Interviewer: This site mixes three kinds of chemistry. Tryptophans and leucines want nonpolar cover, arginines want negative charge, and a loop offers its own backbone. How does one binder satisfy them all? The target is the Ryanodine receptor Ryr domain-containing protein from Flavobacterium, possibly one domain of it, and the binder is a nanobody of 125 residues. Both are numbered sequentially along the chains shown.

Target sequence: MKKEEIKNYIENQNEIIELVSEQVHNHWMIWAKELLQSEPNISIERRTRWKDECFMDYKDLSEEMKNLDRKFATEIVKTIFKK

Starting binder sequence: QVQLQESGGGLVQAGGSLRLSCAASGGTFTFGAMGWFRQAPGKEREFVAASRRSGGSTYYADSVRGRFTISRDNAKNTVYLEMNSLKPEDTAVYYCAAEILDKYNLSSTFIPDFWGQGTQVTVSS

Designer: Every structure and every binding effect we discuss is computed, not measured. In the starting model, the binder's long CDR3 does most of the work. Its I100 packs on the target's R46 and W50, D102 pairs with R46, and Y104 reaches H25 and D69. K103 pairs with D69, while D113 and F114 cover the loop around I42 and S43. Outside CDR3, F29 in CDR1 packs on W31, L35 and E39, and framework residues Q1 and V2 touch P40 and E39.

Interviewer: The first round makes two replacements in CDR3, N105Y and F114S. What happens?

Designer: The variant ranks far lower, so the start remains the best design so far. N105 hydrogen-bonds to the target's R46, and F114 packs on E39 and I42. The model of the variant is too uncertain to show what replaces those contacts. Serine is small and polar, so it probably covers I42 poorly, but the two replacements can't be separated.

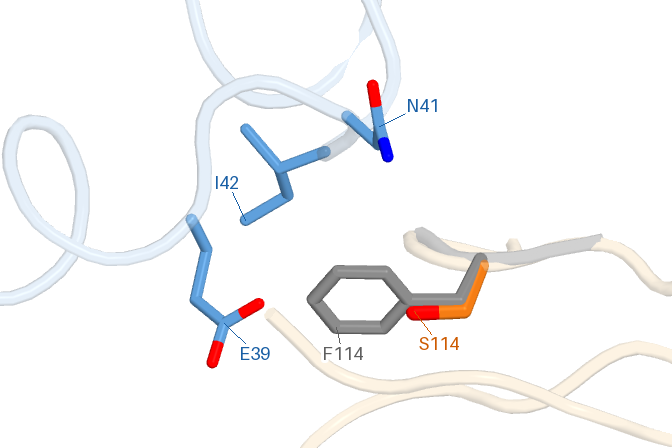
F114S in the binder, with the old side chain gray, the new one orange and the target's E39, N41 and I42 blue. The close-ups each come from a single predicted structure, whose polar contacts are dashed; the description keeps to bonds found in a majority of the models.

Interviewer: Next come T30S in CDR1 and L101F in CDR3. Do they help?

Designer: They are predicted to improve binding, and both are carried forward. Neither explains it directly: position 30 has no steady contact before or after, and position 101 only grazes the target's W31 either way. The changes lie nearby. E99 now pairs with R46, D102 adds a salt bridge with R49, and L106 packs on L68. In exchange, D102 loses its hydrogen bond to W28, Y104 its packing on H25, and N105 its bond to R46.

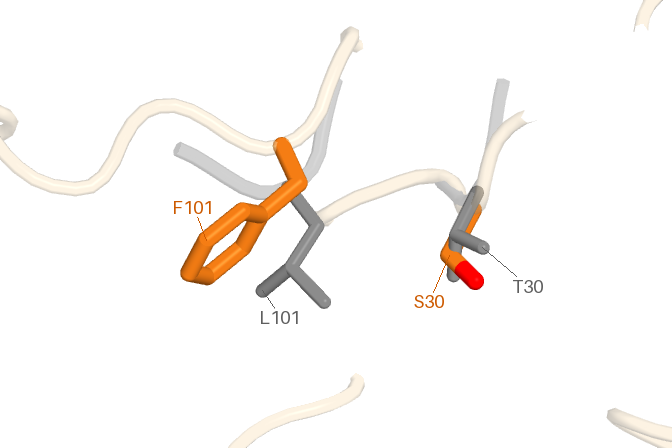
T30S and L101F in the binder, with no target residue close enough to be drawn.

Interviewer: The third round changes four CDR3 residues: E99P, Y104F, D113E and F114S. How does that rank?

Designer: Far lower, and the best design so far stays. Before the change, E99 pairs with R46. Y104 hydrogen-bonds to H25 and D69 and packs on W28, C54, M65, L68 and D69. D113 pairs with R46 and hydrogen-bonds to S43, and F114 covers E39 and I42. No reliable pose shows what follows. Phenylalanine lacks tyrosine's hydroxyl, so the polar bonds to H25 and D69 are probably lost, though any of the four could be to blame.

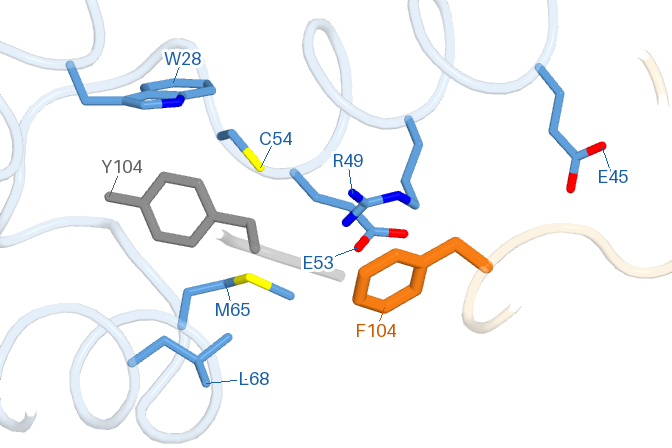
Y104F in the binder, near the target's W28, E45, R49, E53, C54, M65 and L68.

Interviewer: Now I100Q and D102Y, both in CDR3. What does the prediction say?

Designer: A large predicted loss; neither is kept. I100 packs on the target's L35, I42 and R46. D102 forms salt bridges with R46 and R49 and also hydrogen-bonds to W50. The variant's placement can't be trusted, so its new contacts are unknown. Tyrosine carries no negative charge, which likely leaves two arginines without their partner. Glutamine's polarity may hurt as well.

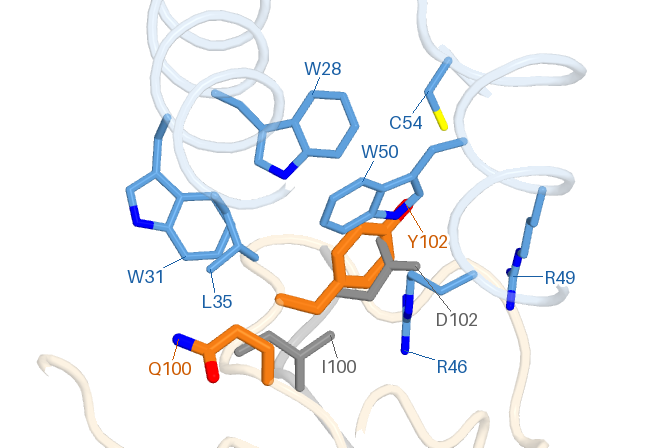
I100Q and D102Y in the binder, near the target's W28, W31, L35, R46, R49, W50 and C54.

Interviewer: The following pair sits further along CDR3: I111L and P112I. Better or worse?

Designer: Computed binding goes down, and the pair is dropped. That is odd on contacts alone. L111 keeps the backbone hydrogen bond to R46 and adds packing on E45 and R46, while position 112 grazes S43 in both versions. Elsewhere, I100 swaps L35 for W50. Nothing in those contacts accounts for the drop.

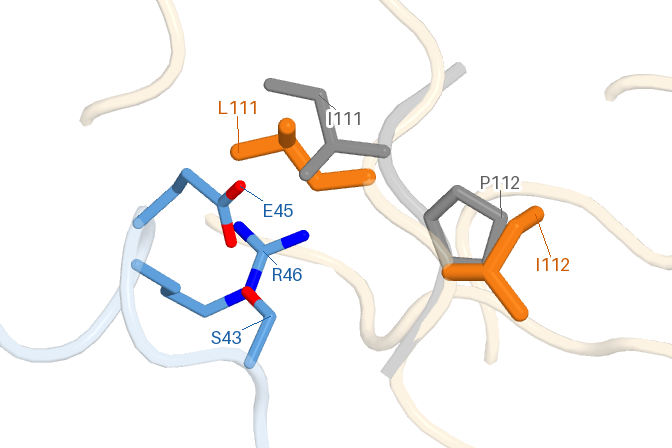
I111L and P112I in the binder, near the target's S43, E45 and R46.

Interviewer: E99D and L106R come next, again in CDR3. Does the new arginine find a partner?

Designer: It finds two, yet the variant ranks lower and is not adopted. R106 pairs with the target's E53 and E64 and still packs on E64 and M65, but it gives up L68. D99 only brushes R46, where E99 forms a salt bridge. The backbone bond to R46 also passes from I111 to I100. Perhaps a charged side chain is a poor trade for nonpolar cover on L68, but E99D changes at the same time.

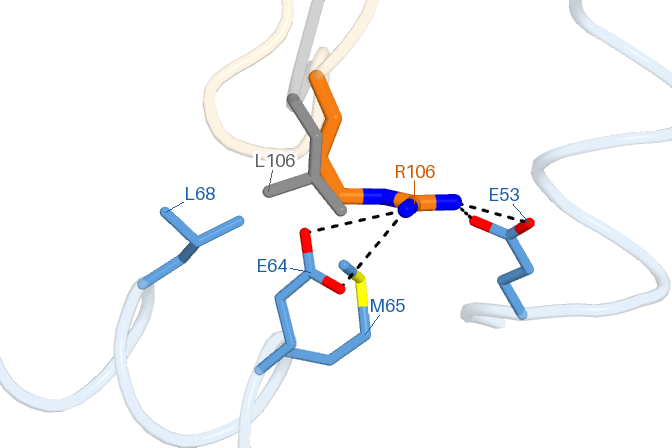
L106R in the binder, near the target's E53, E64, M65 and L68.

Interviewer: Four CDR3 replacements together now: L106I, I111L, D113A and F114N. What is the verdict?

Designer: The set is predicted to impair binding badly, so the best design so far is unchanged. It disturbs L106 on E64, M65 and L68, the backbone bond from I111 to R46, D113's links to R46 and S43, and F114 on E39 and I42. The resulting pose is unreliable. Alanine can't form D113's salt bridge, a likely part of the loss, but the set doesn't isolate it.

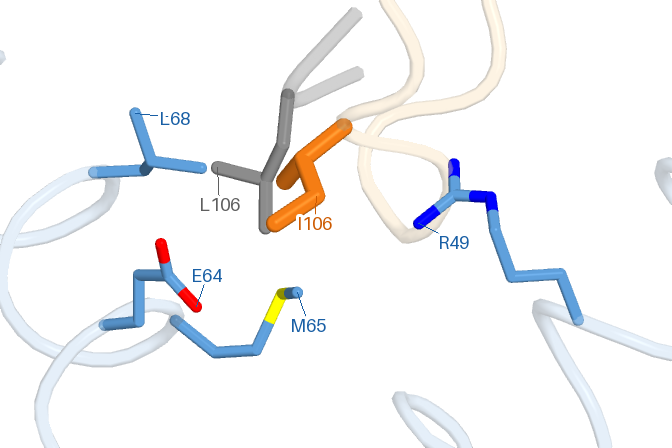
L106I in the binder, near the target's R49, E64, M65 and L68.

Interviewer: D102R and Y104V alter two neighbours in the middle of CDR3. How do they fare?

Designer: Very poorly: the variant ranks far lower and is set aside. D102 is the acid that pairs with the target's R46 and R49, and Y104 links H25, D69 and the surrounding helices. No dependable pose replaces them. An arginine at 102 would bring positive charge towards two arginines, so repulsion is a fair inference. Valine also lacks tyrosine's ring and hydroxyl.

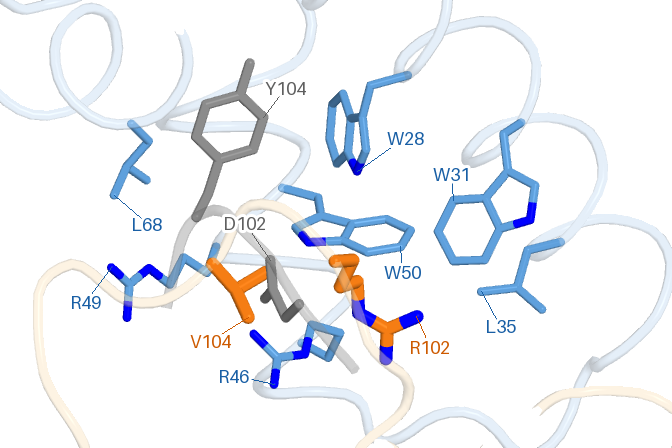
D102R and Y104V in the binder, near the target's W28, W31, L35, R46, R49, W50 and L68.

Interviewer: Then E99N and K103P, both in CDR3. Each removes a charge. What follows?

Designer: A predicted gain, and both replacements are carried forward, even though contacts are lost. E99 pairs with R46, whereas N99 merely grazes it. K103 has a salt bridge with D69, a hydrogen bond to the backbone of V24, and packing on W28 and F72; P103 keeps only W28. The contact list doesn't explain the improvement, but it suggests these two salt bridges are dispensable here.

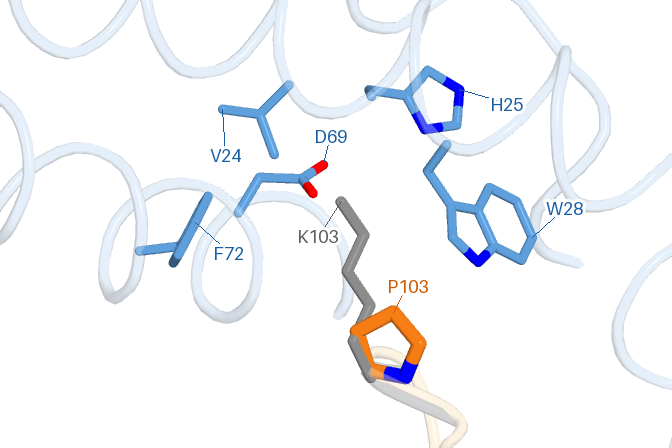
K103P in the binder, near the target's V24, H25, W28, D69 and F72.

Interviewer: From that new best, the next round tries N99Q, F101K, T109Y and I111T in CDR3. Where does it land?

Designer: Lower, so none is adopted. Q99 and K101 graze R46 and W31 just as their predecessors do, and position 109 has no steady contact either way. I111 is the clear change: it packs on E45 and bonds to R46 through its backbone, and T111 does neither. I100 also loses L35 and I42. D102 gains packing on R46, and D113 trades its side-chain bond to the backbone of S43 for a backbone-to-backbone one. The lost nonpolar cover may matter, but the cause isn't isolated.

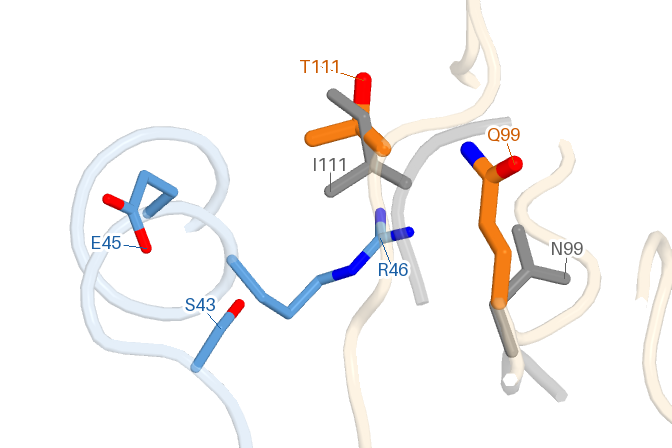
N99Q and I111T in the binder, near the target's S43, E45 and R46.

Interviewer: What about F29Y in CDR1 with I100V, L106W and D113Y in CDR3?

Designer: Computed binding goes down sharply, and the best design so far holds. F29 packs on L35 and E39, I100 on L35, I42 and W50, and L106 on E64, M65 and L68. D113 holds R46 and S43. The new pose is too doubtful to read. Tyrosine at 113 removes a negative charge facing R46, a plausible cause, though there are three others.

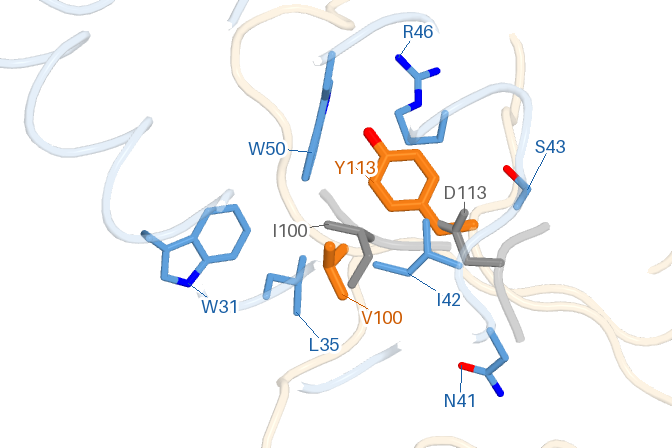
I100V and D113Y in the binder, near the target's W31, L35, N41, I42, S43, R46 and W50.

Interviewer: I100V returns, now with F29H in CDR1, R53W in CDR2 and I111D in CDR3. Does the company matter?

Designer: It seems to, because this set ranks higher, and all four are carried forward. V100 keeps L35, I42 and W50 and adds R46, so a smaller nonpolar side chain appears to suit that spot. H29 loses F29's packing on L35 and E39, but S30 now packs on L35. W53 touches nothing steadily, as R53 did. D111 keeps the backbone bond to R46 without packing on E45. F101 now packs on W31 and F114 reaches N41, while Y104 leaves L68. Which replacement deserves the credit is unknown.

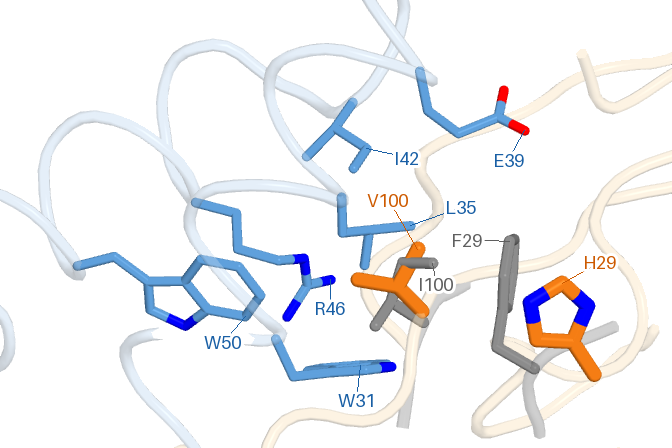
F29H and I100V in the binder, near the target's W31, L35, E39, I42, R46 and W50.

Interviewer: V100L, F101G, D111F and D113G all fall in CDR3. What do they do to this design?

Designer: They bring a large predicted loss, and none stays. At stake are V100's packing on L35, I42, R46 and W50, F101's on W31, D111's backbone bond to R46, and D113's salt bridge and bonds to S43. The model can't place the variant with confidence. Glycine has no side chain to replace either the phenylalanine or the aspartate, which probably contributes.

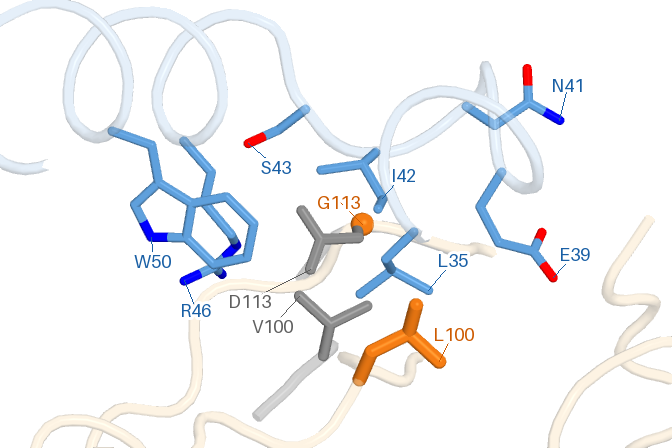
V100L and D113G in the binder, near the target's L35, E39, N41, I42, S43, R46 and W50.

Interviewer: S30W in CDR1 joins P103I, N105Y and D113R in CDR3. How is that set predicted to behave?

Designer: It ranks far lower, leaving the best design so far in place. S30 packs on L35, P103 packs on W28, and N105 only grazes R46 and R49. D113 is the busiest of the four, with its salt bridge to R46 and its bonds to S43. No trustworthy pose emerges. Arginine at 113 would set positive charge against R46, a probable problem, but the other three can't be cleared.

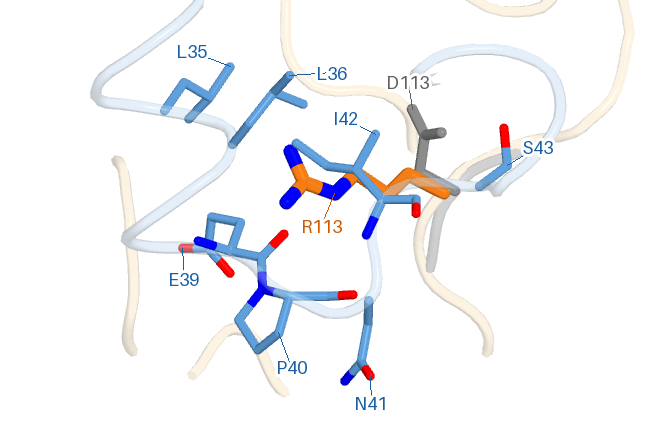
D113R in the binder, near the target's L35, L36, E39, P40, N41, I42 and S43.

Interviewer: P103K and D111I restore two earlier CDR3 residues. Is the older chemistry better in the current design?

Designer: No, the pair is predicted to impair binding, so P103 and D111 stay. K103 regains the salt bridge with D69, the hydrogen bond to V24's backbone and the packing on F72. I111 packs on E45 again, with its backbone bond to R46 intact, and Y104 returns to L68. Only F101's packing on W31 disappears. More contacts, lower rank: the contacts give no clear reason.

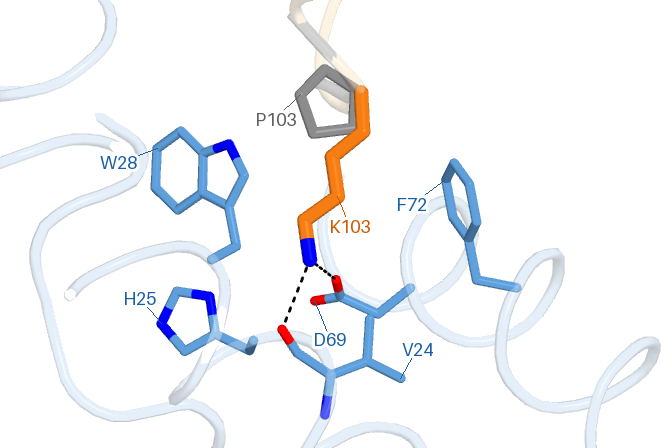
P103K in the binder, near the target's V24, H25, W28, D69 and F72.

Interviewer: Now S30T in CDR1, with D102P, Y104D and L106I in CDR3. What is the result?

Designer: A severe predicted loss, and all four are rejected. They touch S30 on L35, D102's salt bridges with R46 and R49, Y104's bonds to H25 and D69, and L106's packing on E64, M65 and L68. The variant has no believable pose. Proline can't supply D102's charge, and aspartate at 104 would put negative charge near D69. Either could hurt, and the round doesn't say which does.

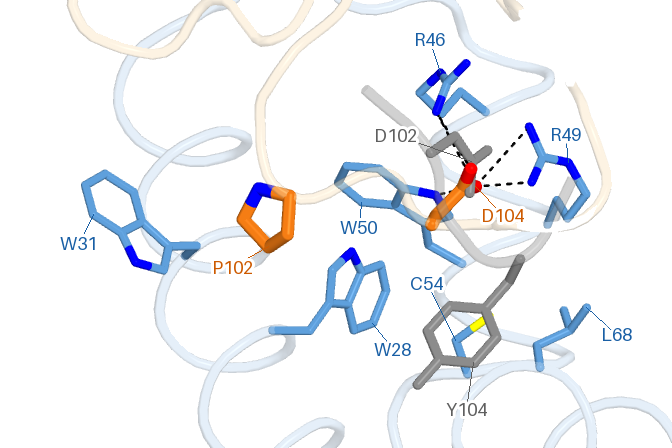
D102P and Y104D in the binder, near the target's W28, W31, R46, R49, W50, C54 and L68.

Interviewer: And F101L with F114D, at two aromatic positions in CDR3?

Designer: This one ranks lower too, and neither is kept. L101 still packs on W31. D114 exchanges F114's packing on E39, N41 and I42 for a hydrogen bond to N41, and D113 no longer packs on R46. Losing the aromatic cover at 114 is the likelier reason, though F101L isn't excluded.

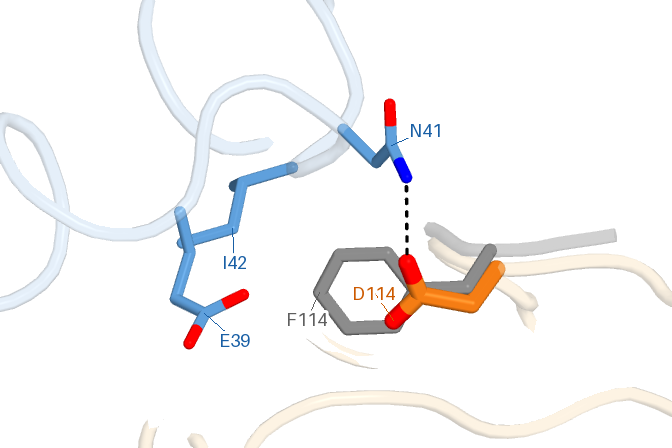
F114D in the binder, near the target's E39, N41 and I42.

Interviewer: So which design is the overall best?

Designer: The one from the round with F29H, R53W, I100V and I111D, which also carries T30S, L101F, E99N and K103P. It ranks far higher than the start, with a confident predicted interface.

Final binder sequence: QVQLQESGGGLVQAGGSLRLSCAASGGTHSFGAMGWFRQAPGKEREFVAASRWSGGSTYYADSVRGRFTISRDNAKNTVYLEMNSLKPEDTAVYYCAANVFDPYNLSSTFDPDFWGQGTQVTVSS

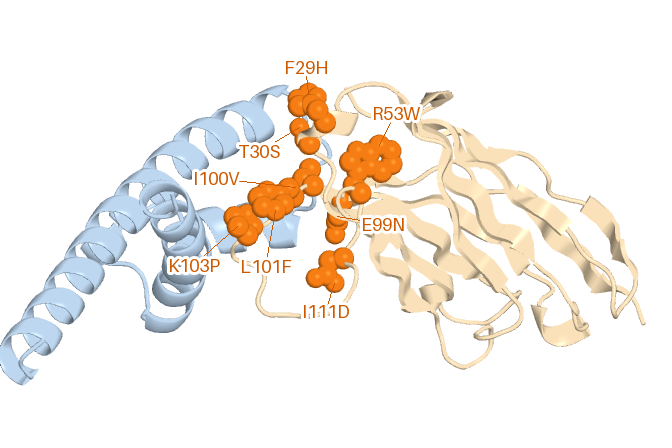
The whole final complex, with the target pale blue, the binder pale orange and the side chains that differ from the start as orange spheres.

Interviewer: What does this target want from a binder?

Designer: The predictions favor an acid at 102 for R46, R49 and W50, and another at 113 for R46 and S43. Every set that replaces either one ranks far lower, including one with the closely related D113E, but always alongside other changes. They also favor tyrosine at 104, which combines ring packing with bonds to H25 and D69.

Around these, nonpolar side chains do the covering: valine at 100 for L35, I42 and W50, leucine at 106 for M65 and L68, and phenylalanine at 114 for I42. Phenylalanine at 101, near W31, also fits the best design. Polar or charged replacements at 106 and 114 never help, though no round tests them alone.

Avoid positive charge facing R46 and R49, and be wary of tyrosine at 105, which appears only in sets that fall far. Don't chase every salt bridge, either. Asparagine at 99 and proline at 103 arrive together with a predicted gain despite losing two, and restoring lysine at 103, alongside D111I, goes with a loss. At 111, aspartate sits in the best design, but its own contribution remains unresolved.